Client: A phenylalanine on a helix near the target's C-terminus marks the site I am asking about. The target is a bacterial NADPH-dependent FMN reductase-like domain-containing protein, and the binder is a nanobody, numbered sequentially along its chain.

Target sequence: MERTNNQPVYVVAICGSLRKGSSTHAALQIALAAAKEAGAEVELLELGEYELVFQGSVANESDYPPGVFKLREKVKRAQGILLGSPEYHGSFSGVLKSALDLMGFDEFENKVIGLIGVSGGRMGATNALSMLRTVGTALHAWVVPKDASIPNSSQAFDAEGNLRDPELAARVKAVGKQVTEFAALRNST

Starting nanobody: DVQLVESGGGLVQAGGSLRLSCAASGFTSSDYAMYWGRQAPGKGREWVSFISWDDDQAAYASSVKGRFTISRDNAKNTLYLQMNNLKPEDTALYYCAKVDSVSGTILVSWGQGTQVTVSS

The predicted pose of the binder on its target:
Amino acid sequence: MERTNNQPVYVVAICGSLRKGSSTHAALQIALAAAKEAGAEVELLELGEYELVFQGSVANESDYPPGVFKLREKVKRAQGILLGSPEYHGSFSGVLKSALDLMGFDEFENKVIGLIGVSGGRMGATNALSMLRTVGTALHAWVVPKDASIPNSSQAFDAEGNLRDPELAARVKAVGKQVTEFAALRNST
Amino acid sequence: DVQLVESGGGLVQAGGSLRLSCAASGFTSSDYAMYWGRQAPGKGREWVSFISWDDDQAAYASSVKGRFTISRDNAKNTLYLQMNNLKPEDTALYYCAKVDSVSGTILVSWGQGTQVTVSS
């Protein structure tokens, strides 16, 4: 006997670049649009809007700025999380890692994670994606098999923020769709 | 009527093998990505394996990679999970699932599951 349910899922994207008009932001918007088309409620989290501080910079947990608690609450409510980052020095960005350090199992355990990396170089962001997969696994999350590496990021997008390469665009959209599908599967219990 | 019926579970000793089947009806399973999941007693649900709709590319959770193989027989509209070198940690209710996410509404269909128990 089939069991079917129509469960809403909430998918957030965390943008690992603070730079206005970043390739990371554009890539995450494409993935979120695909997640929305697949039936998710979506939101992009701009880390600069949360006025975050480094983990461990306060004497008591309650002394963190309100933005830390707002970020935690958004991520805790999500069933799916897209992590996007430029590749810096063979890894993902420090701003993304700093935000992840402020969160833990309460926000990430058994959540579904999808990964998107951008790089100005021809080799893409494969090292950043590998390191982010390790973080997601350490947080006990479901990191989906598909990820996307966007090489030559300064030339990869048109003026509207779309990827010029249709195969690469399809891969970015597939990450968003796969996160939504895995989140729905997880949430259907 | 969409139906998914799992079978092939049972009791097996560690190191043994089982093949699970998921008979699909009411839809053409090759038109969808198909999933195997499992749930152990007192634990959360875990994805196990996935097979794509367009090119039969398979993916596996790290805990089962190299030991489990997903496949399907489109003529029989049936999904399979070959499980080798079973461990007590593999003890769980195993279920197959279909997710339809192309219409702007998410629809998850899954069966009742089949129990796999691995004794040491």
């Amino acid at each position: 006997m089939e069991r079917t349910n129509n469960q809403p899922v909430y998918v957030v994207a965390i943008c690992g670049s603070l730079r206005k008009g970043s390739s990371t932001h554009a890539a995450l918007q494409i993935a979120l649009a695909a997640a929305k088309e697949a039936g998710a409620e979506v939101e992009l989290l701009e880390l600069g809007e949360y006025e975050l501080v480094f983990q461990g910079s306060v004497a008591n947990e309650s002394d963190y700025p309100p933005g830390v608690f707002k970020l935690r609450e958004k991520v805790k409510r999500a069933q799916g999380i897209l992590l996007g980052s430029p590749e810096y020095h063979g890894s993902f960005s420090g701003v993304l890692k700093s935000a992840l350090d402020l969160m833990g199992f309460d926000e990430f355990e058994n959540k579904v994670i999808g990964l998107i990396g951008v790089s100005g170089g021809r080799m893409g962001a494969t090292n950043a994606l590998s390191m982010l997969r390790t973080v997601g696994t350490a947080l006990h999350a479901w990191v989906v098999p598909k990820d996307a590496s966007i090489p030559n990021s300064s030339q990869a997008f048109d003026a509207e923020g779309n990827l010029r390469d249709p195969e690469l665009a399809a891969r970015v959209k597939a990450v968003g769709k796969q996160v939504t599908e895995f989140a729905a599967l997880r949430n259907s219990t | 009527d969409v139906q998914l019926v799992e079978s092939g579970g049972g009791l097996v000793q560690a190191g043994g093998s089982l093949r699970l089947s998921c008979a699909a009806s009411g839809f053409t399973s090759s038109d969808y990505a198909m999933y195997w999941g499992r749930q152990a007693p007192g634990k959360g649900r875990e994805w196990v394996s996935f097979i794509s709709w367009d090119d039969d590319q398979a993916a596996y959770a790290s805990s089962v990679k190299g030991r489990f193989t997903i496949s399907r027989d489109n003529a029989k509209n049936t999904l399979y999970l070959q499980m080798n070198n079973l461990k007590p940690e593999d003890t769980a209710l195993y279920y197959c699932a279909k997710v339809d996410s192309v219409s702007g509404t998410i629809l998850v269909s899954w069966g009742q599951g089949t129990q796999v128990t691995v004794s040491s």

Consultant: That is target F182, which initially lies against binder Y35 and W47. The binder's CDR3 reaches target E181, A38 and the N-terminal segment. Every structure and binding verdict here is computed, not measured.

Client: What does the substitution A97E, at the base of CDR3, do?

Consultant: It is predicted to impair binding severely. Binder A97 only grazes target L185, and the variant has no reliable placement on the target. A longer, charged side chain probably fits poorly beside that leucine. The starting sequence remains the working design.

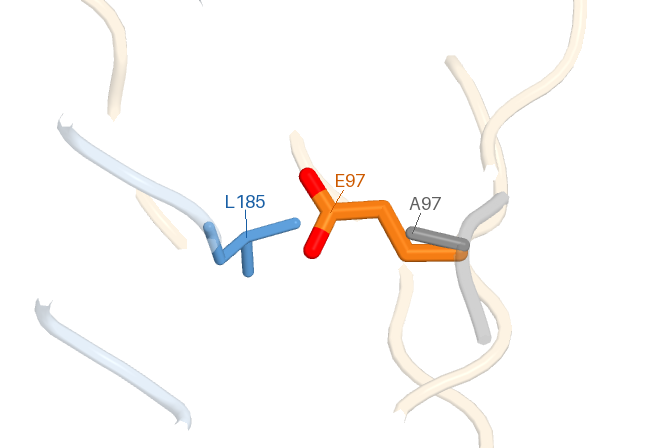
A97E overlaid on the earlier pose near target L185, with the old side chain gray, the new one orange and the target blue. Throughout, dashed lines are the polar contacts of just the one model drawn; some don't hold up in repeat predictions, and the text doesn't count them.

Client: And G104N with S109Q, both in CDR3?

Consultant: The modelled interaction gets weaker, so neither is kept. Binder G104 brushes target E37 and G39, while binder S109 brushes target E2 and R3. The variant's pose is uncertain. Losing glycine may restrict the loop, but the two effects cannot be separated.

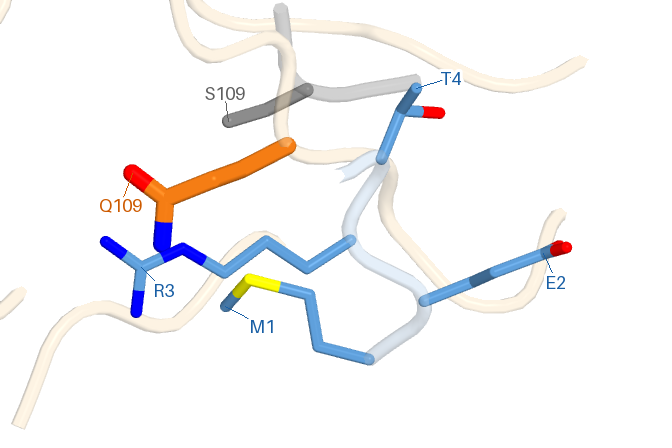
S109Q with target M1, E2, R3 and T4.

Client: What about Q57F in CDR2?

Consultant: This variant is predicted to bind more tightly. The glutamine has no stable partner, whereas the phenylalanine rests against target V144, P145, Q178 and F182, plausibly covering a largely nonpolar patch. Nearby, binder A33 and F50 gain contact with target E181, and F50 with target L185, while binder Y35 loses target F182 and binder A59 loses target P145. Q57F enters the working design.

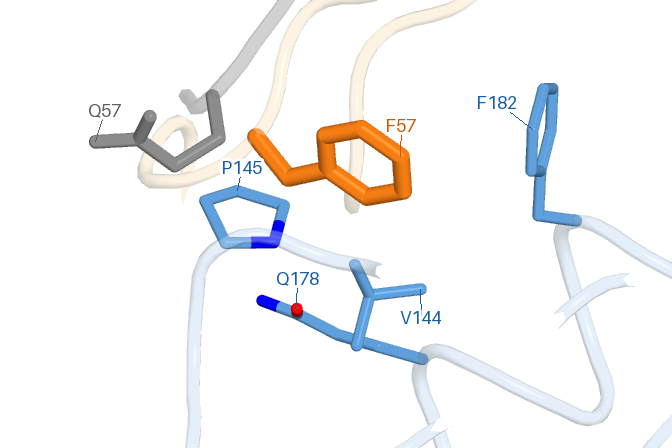
Q57F among target V144, P145, Q178 and F182, with the old binder overlaid on the new pose.

Client: How does F50Y, also in CDR2, fare?

Consultant: The predicted effect is strongly negative. Binder F50 sits against target E181, F182 and L185, and with tyrosine no convincing complex emerges. The only addition is a hydroxyl, which may lack room or a hydrogen-bond partner there. F50 stays.

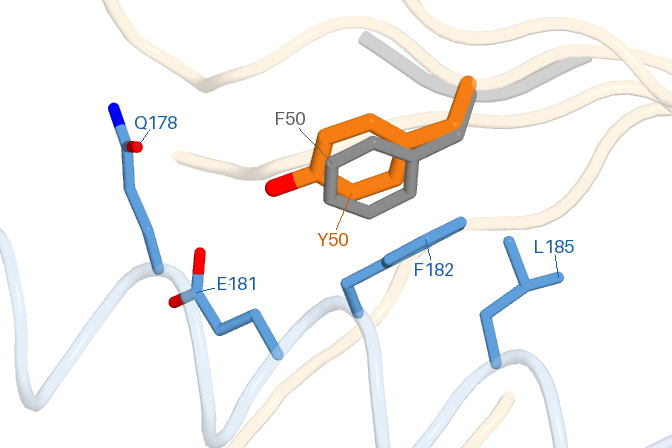
F50Y overlaid on the earlier pose, beside target Q178, E181, F182 and L185.

Client: Suppose A33S in CDR1 comes with S101T in CDR3?

Consultant: That variant is inferior by the score and is dropped. Binder position 33 trades packing against target E181 for a hydrogen bond to it, and binder T101 touches target A38 as serine does. These contacts do not explain the decline, but they show that a new hydrogen bond need not bring a net gain.

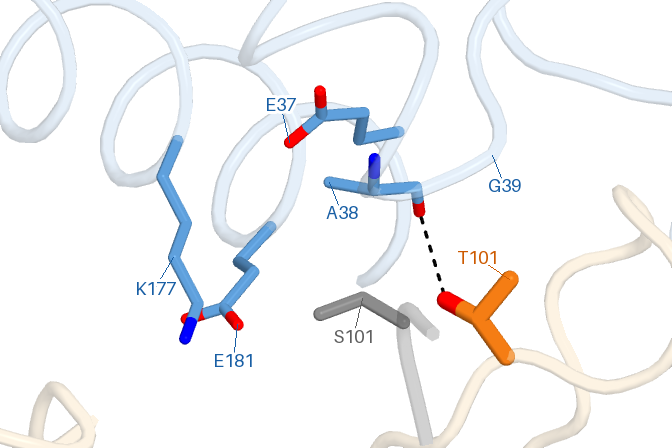
S101T with target E37, A38, G39, K177 and E181.

Client: What happens with F50M in CDR2 and I106H in CDR3?

Consultant: Predicted binding is much weaker, and both are discarded. Binder I106 nestles among target Q7, V9, G39 and A184, with a main-chain hydrogen bond to Q7. The variant cannot be placed reliably. Histidine may be too polar there, or methionine may poorly replace the F50 ring against the target helix.

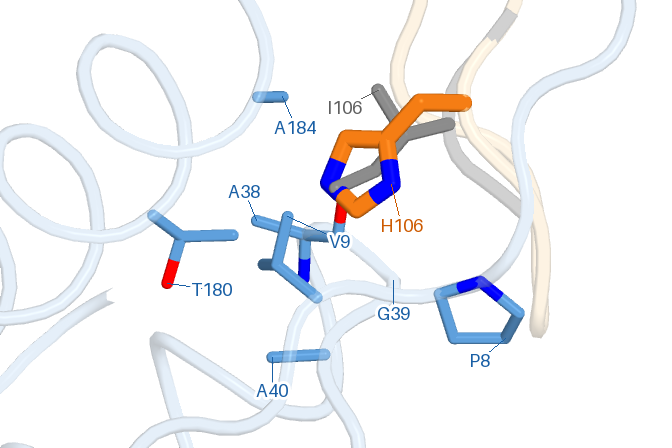
I106H near target V9, G39, T180 and A184.

Client: And the CDR3 pair T105R and V108I?

Consultant: Together they are predicted to improve binding. Binder position 105 still only skims target N6 and G39, and position 108 keeps its backbone hydrogen bond to target N5 and its contact with Q7. Elsewhere, binder S101 gains a hydrogen bond to the target E37 backbone, and binder Q112 meets target R3. The loop may settle better, though neither substitution can take the credit alone. Both join the working design.

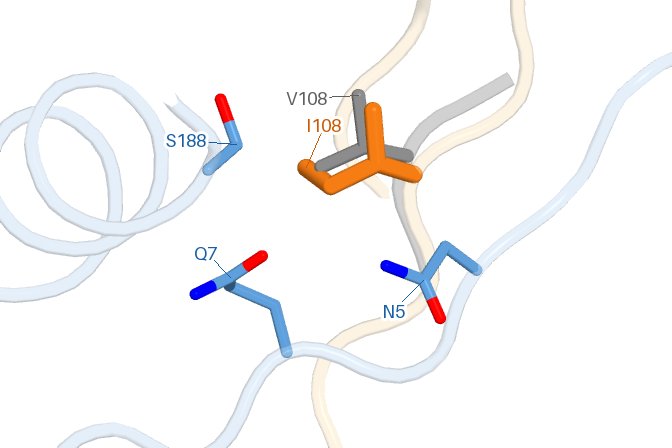
V108I with target N5, Q7 and S188.

Client: What of S29V in CDR1 combined with S101T?

Consultant: The modelled interaction gets far weaker. Binder position 29 has no lasting contact either way. Binder T101 keeps target A38 but lacks the bond to the E37 backbone. Binder W53 also loses target A174 and Q178, and binder W110 loses target T4, suggesting a wider shift. The working design is unchanged.

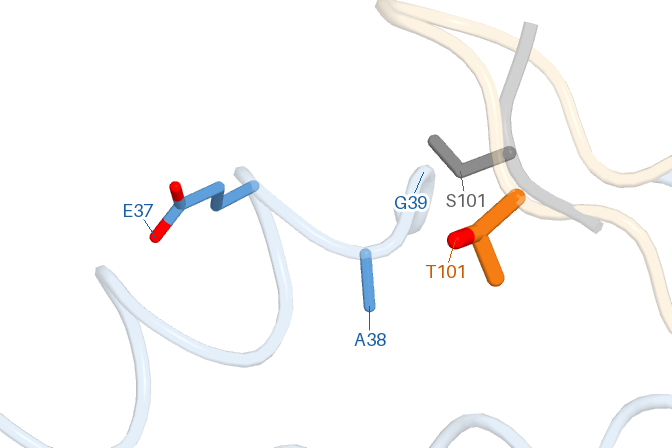
S101T beside target E37, A38 and G39.

Client: How about Y35M in CDR1?

Consultant: It is far inferior by the score, so tyrosine stays. Binder Y35 leans on target L185 and hydrogen-bonds to target S188, while the variant has no dependable pose. Methionine is nonpolar like the ring but offers no hydroxyl, so shape, hydrogen bonding or both may matter.

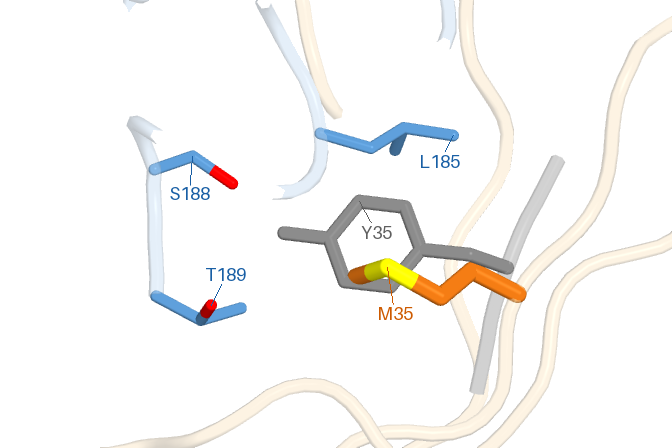
Y35M with target L185, S188 and T189.

Client: What do I108Y and S109Y do at the end of CDR3?

Consultant: They are predicted to impair binding greatly and are left behind. Binder I108 pairs its backbone with target N5 and touches Q7, while binder S109 lightly meets target R3 and T4. The new contacts are uncertain. Adjacent bulky rings might disturb this strand pairing.

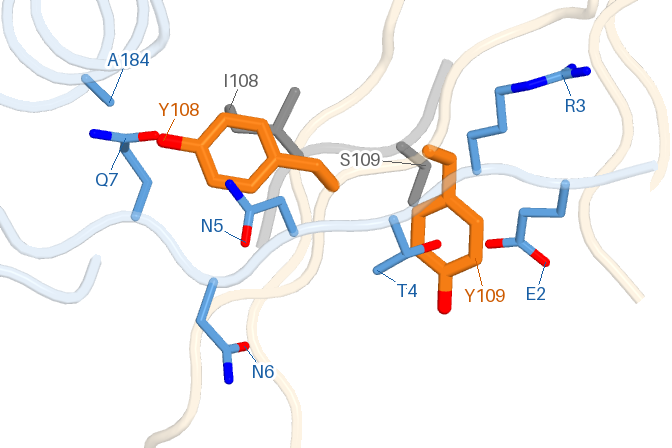
I108Y and S109Y overlaid on the earlier pose, along target E2 through Q7 and A184.

Client: And S52L with F57Y in CDR2?

Consultant: This variant is predicted to bind much more weakly, with no trustworthy arrangement on the target. Binder S52 just reaches target Q178, which also borders the patch under binder F57. Leucine could crowd that spot, or the tyrosine hydroxyl could be costly to bury. Neither is retained.

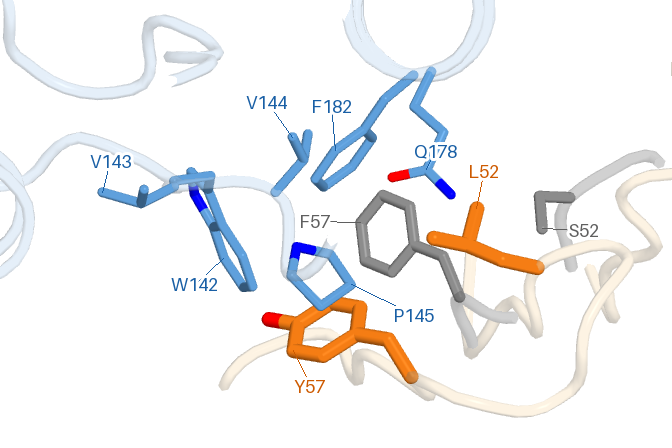
F57Y and S52L near target W142, V144, P145, Q178 and F182.

Client: What follows from F50W in CDR2 plus R105H in CDR3?

Consultant: The predicted effect is sharply negative, and the pair is set aside. The variant's contacts cannot be assigned. Tryptophan may be too large for the space by target E181, F182 and L185, consistent with a close fit for phenylalanine. Losing the arginine near target N6 may also contribute.

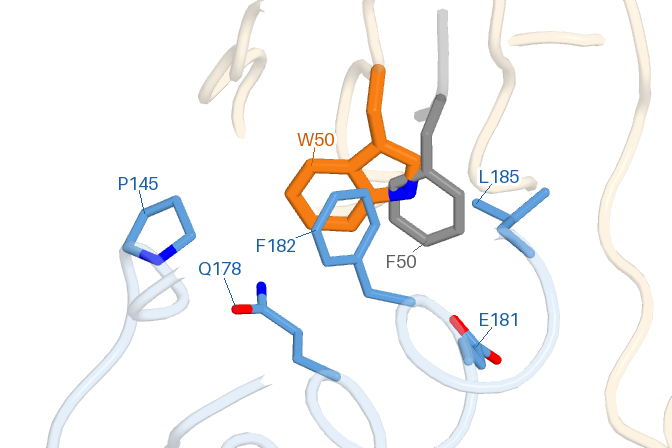
F50W with target P145, Q178, E181, F182 and L185.

Client: What does R105E do by itself?

Consultant: It makes the modelled interaction much weaker and leaves the pose unresolved. Binder R105 has only glancing contact with target N6 and G39, which does not explain so large a change. Charge reversal might bring repulsion from acidic target residues, but that is conjecture. Arginine remains.

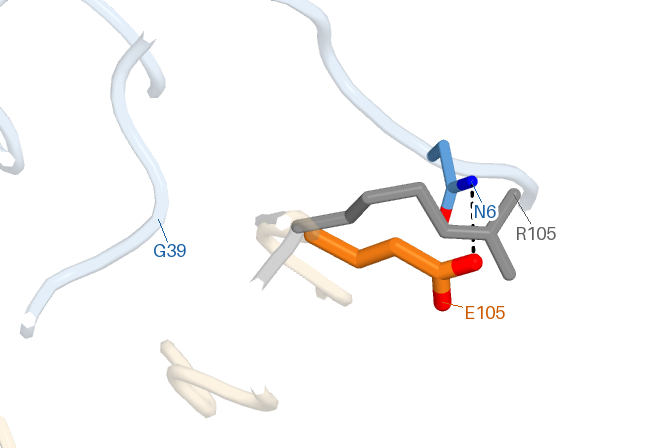
R105E beside target N6 and G39.

Client: And S101T alone?

Consultant: It is predicted to impair binding markedly, so serine is kept. Threonine holds target A38 but loses the E37 backbone bond. Binder I106 also lets go of target Q7, and binder I108 loses its backbone bond to target N5, although binder A59 gains target W142. The extra methyl may displace CDR3. That fits the decline in every T101 variant better than the E37 bond alone, which the working design lacks in the first such comparison.

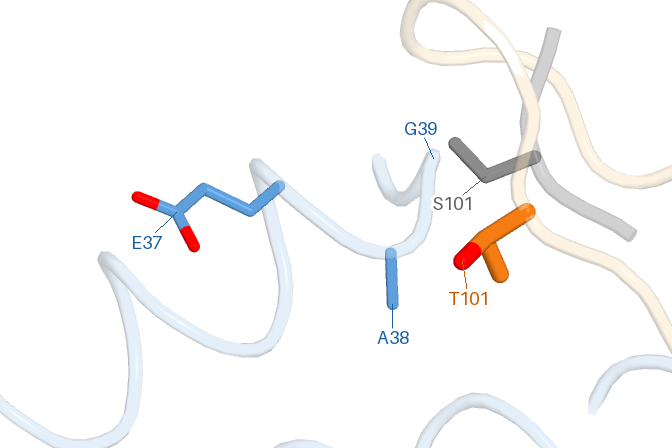
S101T near target E37, A38 and G39.

Client: Where does Y35E in CDR1 lead when paired with W53Y in CDR2?

Consultant: The variant is predicted to bind far more weakly, and both original residues stay. In the working design, binder Y35 engages target L185 and S188, and binder W53 covers target A174, K177 and Q178. No credible pose shows what replaces those contacts. Glutamate would put a charge beside the leucine, and the smaller tyrosine ring may cover less of the helix. Either could be responsible, although the result agrees with Y35M in suggesting that position 35 prefers its tyrosine.

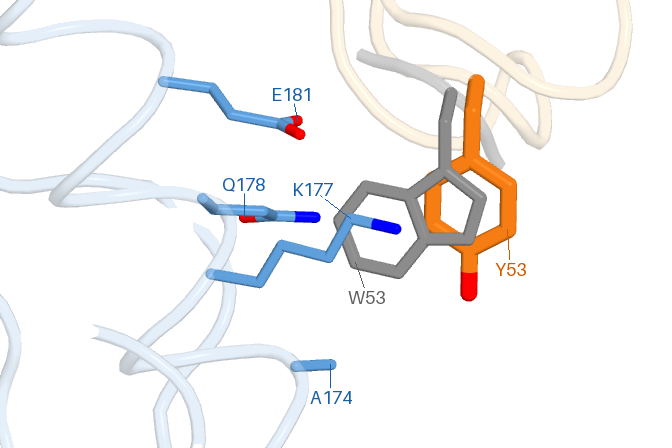
W53Y overlaid on the earlier pose, beside target A174, K177, Q178 and E181.

Client: What about S101R with S109I, both in CDR3?

Consultant: The pair is inferior by the score. Binder R101 preserves the contacts with target E37 and A38, and binder I109 lies against target M1 and R3. Binder R45 gains a salt bridge to target E2, while binder I108 and W110 gain backbone bonds to target T4 and E2, respectively. However, binder V99 loses target E181 and binder I106 loses target Q7. Gains at the chain's tip perhaps fail to offset those losses. Neither substitution is carried forward.

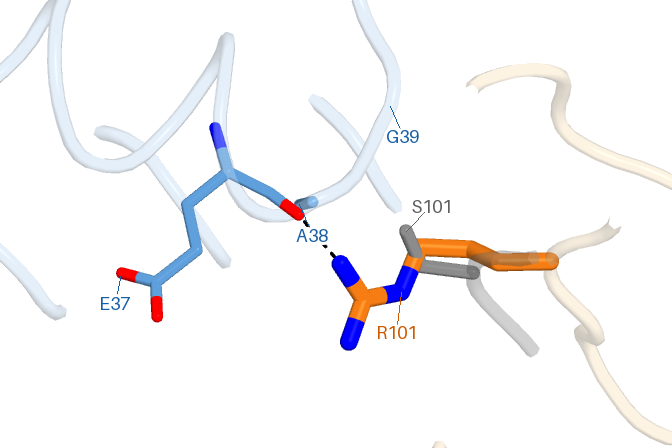
S101R with target E37, A38 and G39.

Client: How do A58I in CDR2 and V99I in CDR3 fare?

Consultant: The modelled interaction gets stronger, and both enter the working design. Binder position 58 has no persistent target contact as either alanine or isoleucine, and position 99 rests against target E181 before and after. The longer side chain at 99 may fill that space more fully, or I58 may steady CDR2, but the unchanged contacts do not settle which matters.

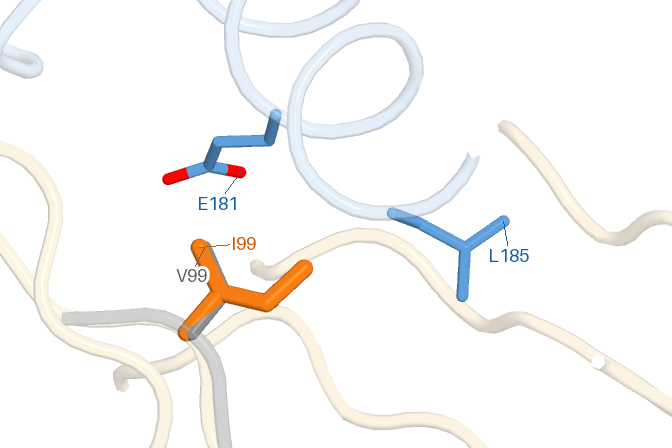
V99I beside target E181 and L185.

Client: Which design comes out best overall?

Consultant: The one carrying Q57F, A58I, V99I, T105R and V108I. It is predicted to bind far more tightly than the starting nanobody, and its interface is modelled with confidence.

Final nanobody: DVQLVESGGGLVQAGGSLRLSCAASGFTSSDYAMYWGRQAPGKGREWVSFISWDDDFIAYASSVKGRFTISRDNAKNTLYLQMNNLKPEDTALYYCAKIDSVSGRILISWGQGTQVTVSS

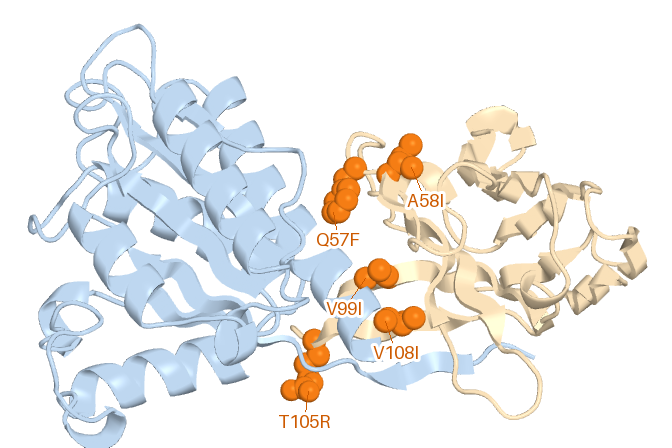
The whole final complex, with the target pale blue, the binder pale orange and the side chains that differ from the start as orange spheres.

Client: What does this target want from a binder?

Consultant: The predictions favor an aromatic surface over the target helix bearing Q178, E181, F182 and L185. Binder Y35, W47, F50, W53 and F57 supply it, with binder A33 and I99 against target E181 and binder D56 forming a salt bridge to target K146. Phenylalanine at 57, which also reaches target V144 and P145, is the one gain traced to a single substitution. Single substitutions also support phenylalanine over tyrosine at 50, and tyrosine over methionine at 35, where the side chain hydrogen-bonds to target S188.

They also favor a binder that runs alongside the target's N-terminal segment, with the backbones of binder I106, I108 and W110 paired with target Q7, N5 and R3. Aliphatic side chains appear to suit 106 and 108, serine suits 101 beside target E37 and A38, and arginine is preferred to glutamate at 105.

By these predictions, the clearest things to avoid in the binder are glutamate at 97 or 105, threonine at 101, a hydroxyl on the ring at 50 and loss of the tyrosine at 35. Bulky rings at 108 and 109, histidine at 106 and tyrosine at 53 or 57 also look unfavorable, though each appears only alongside another substitution.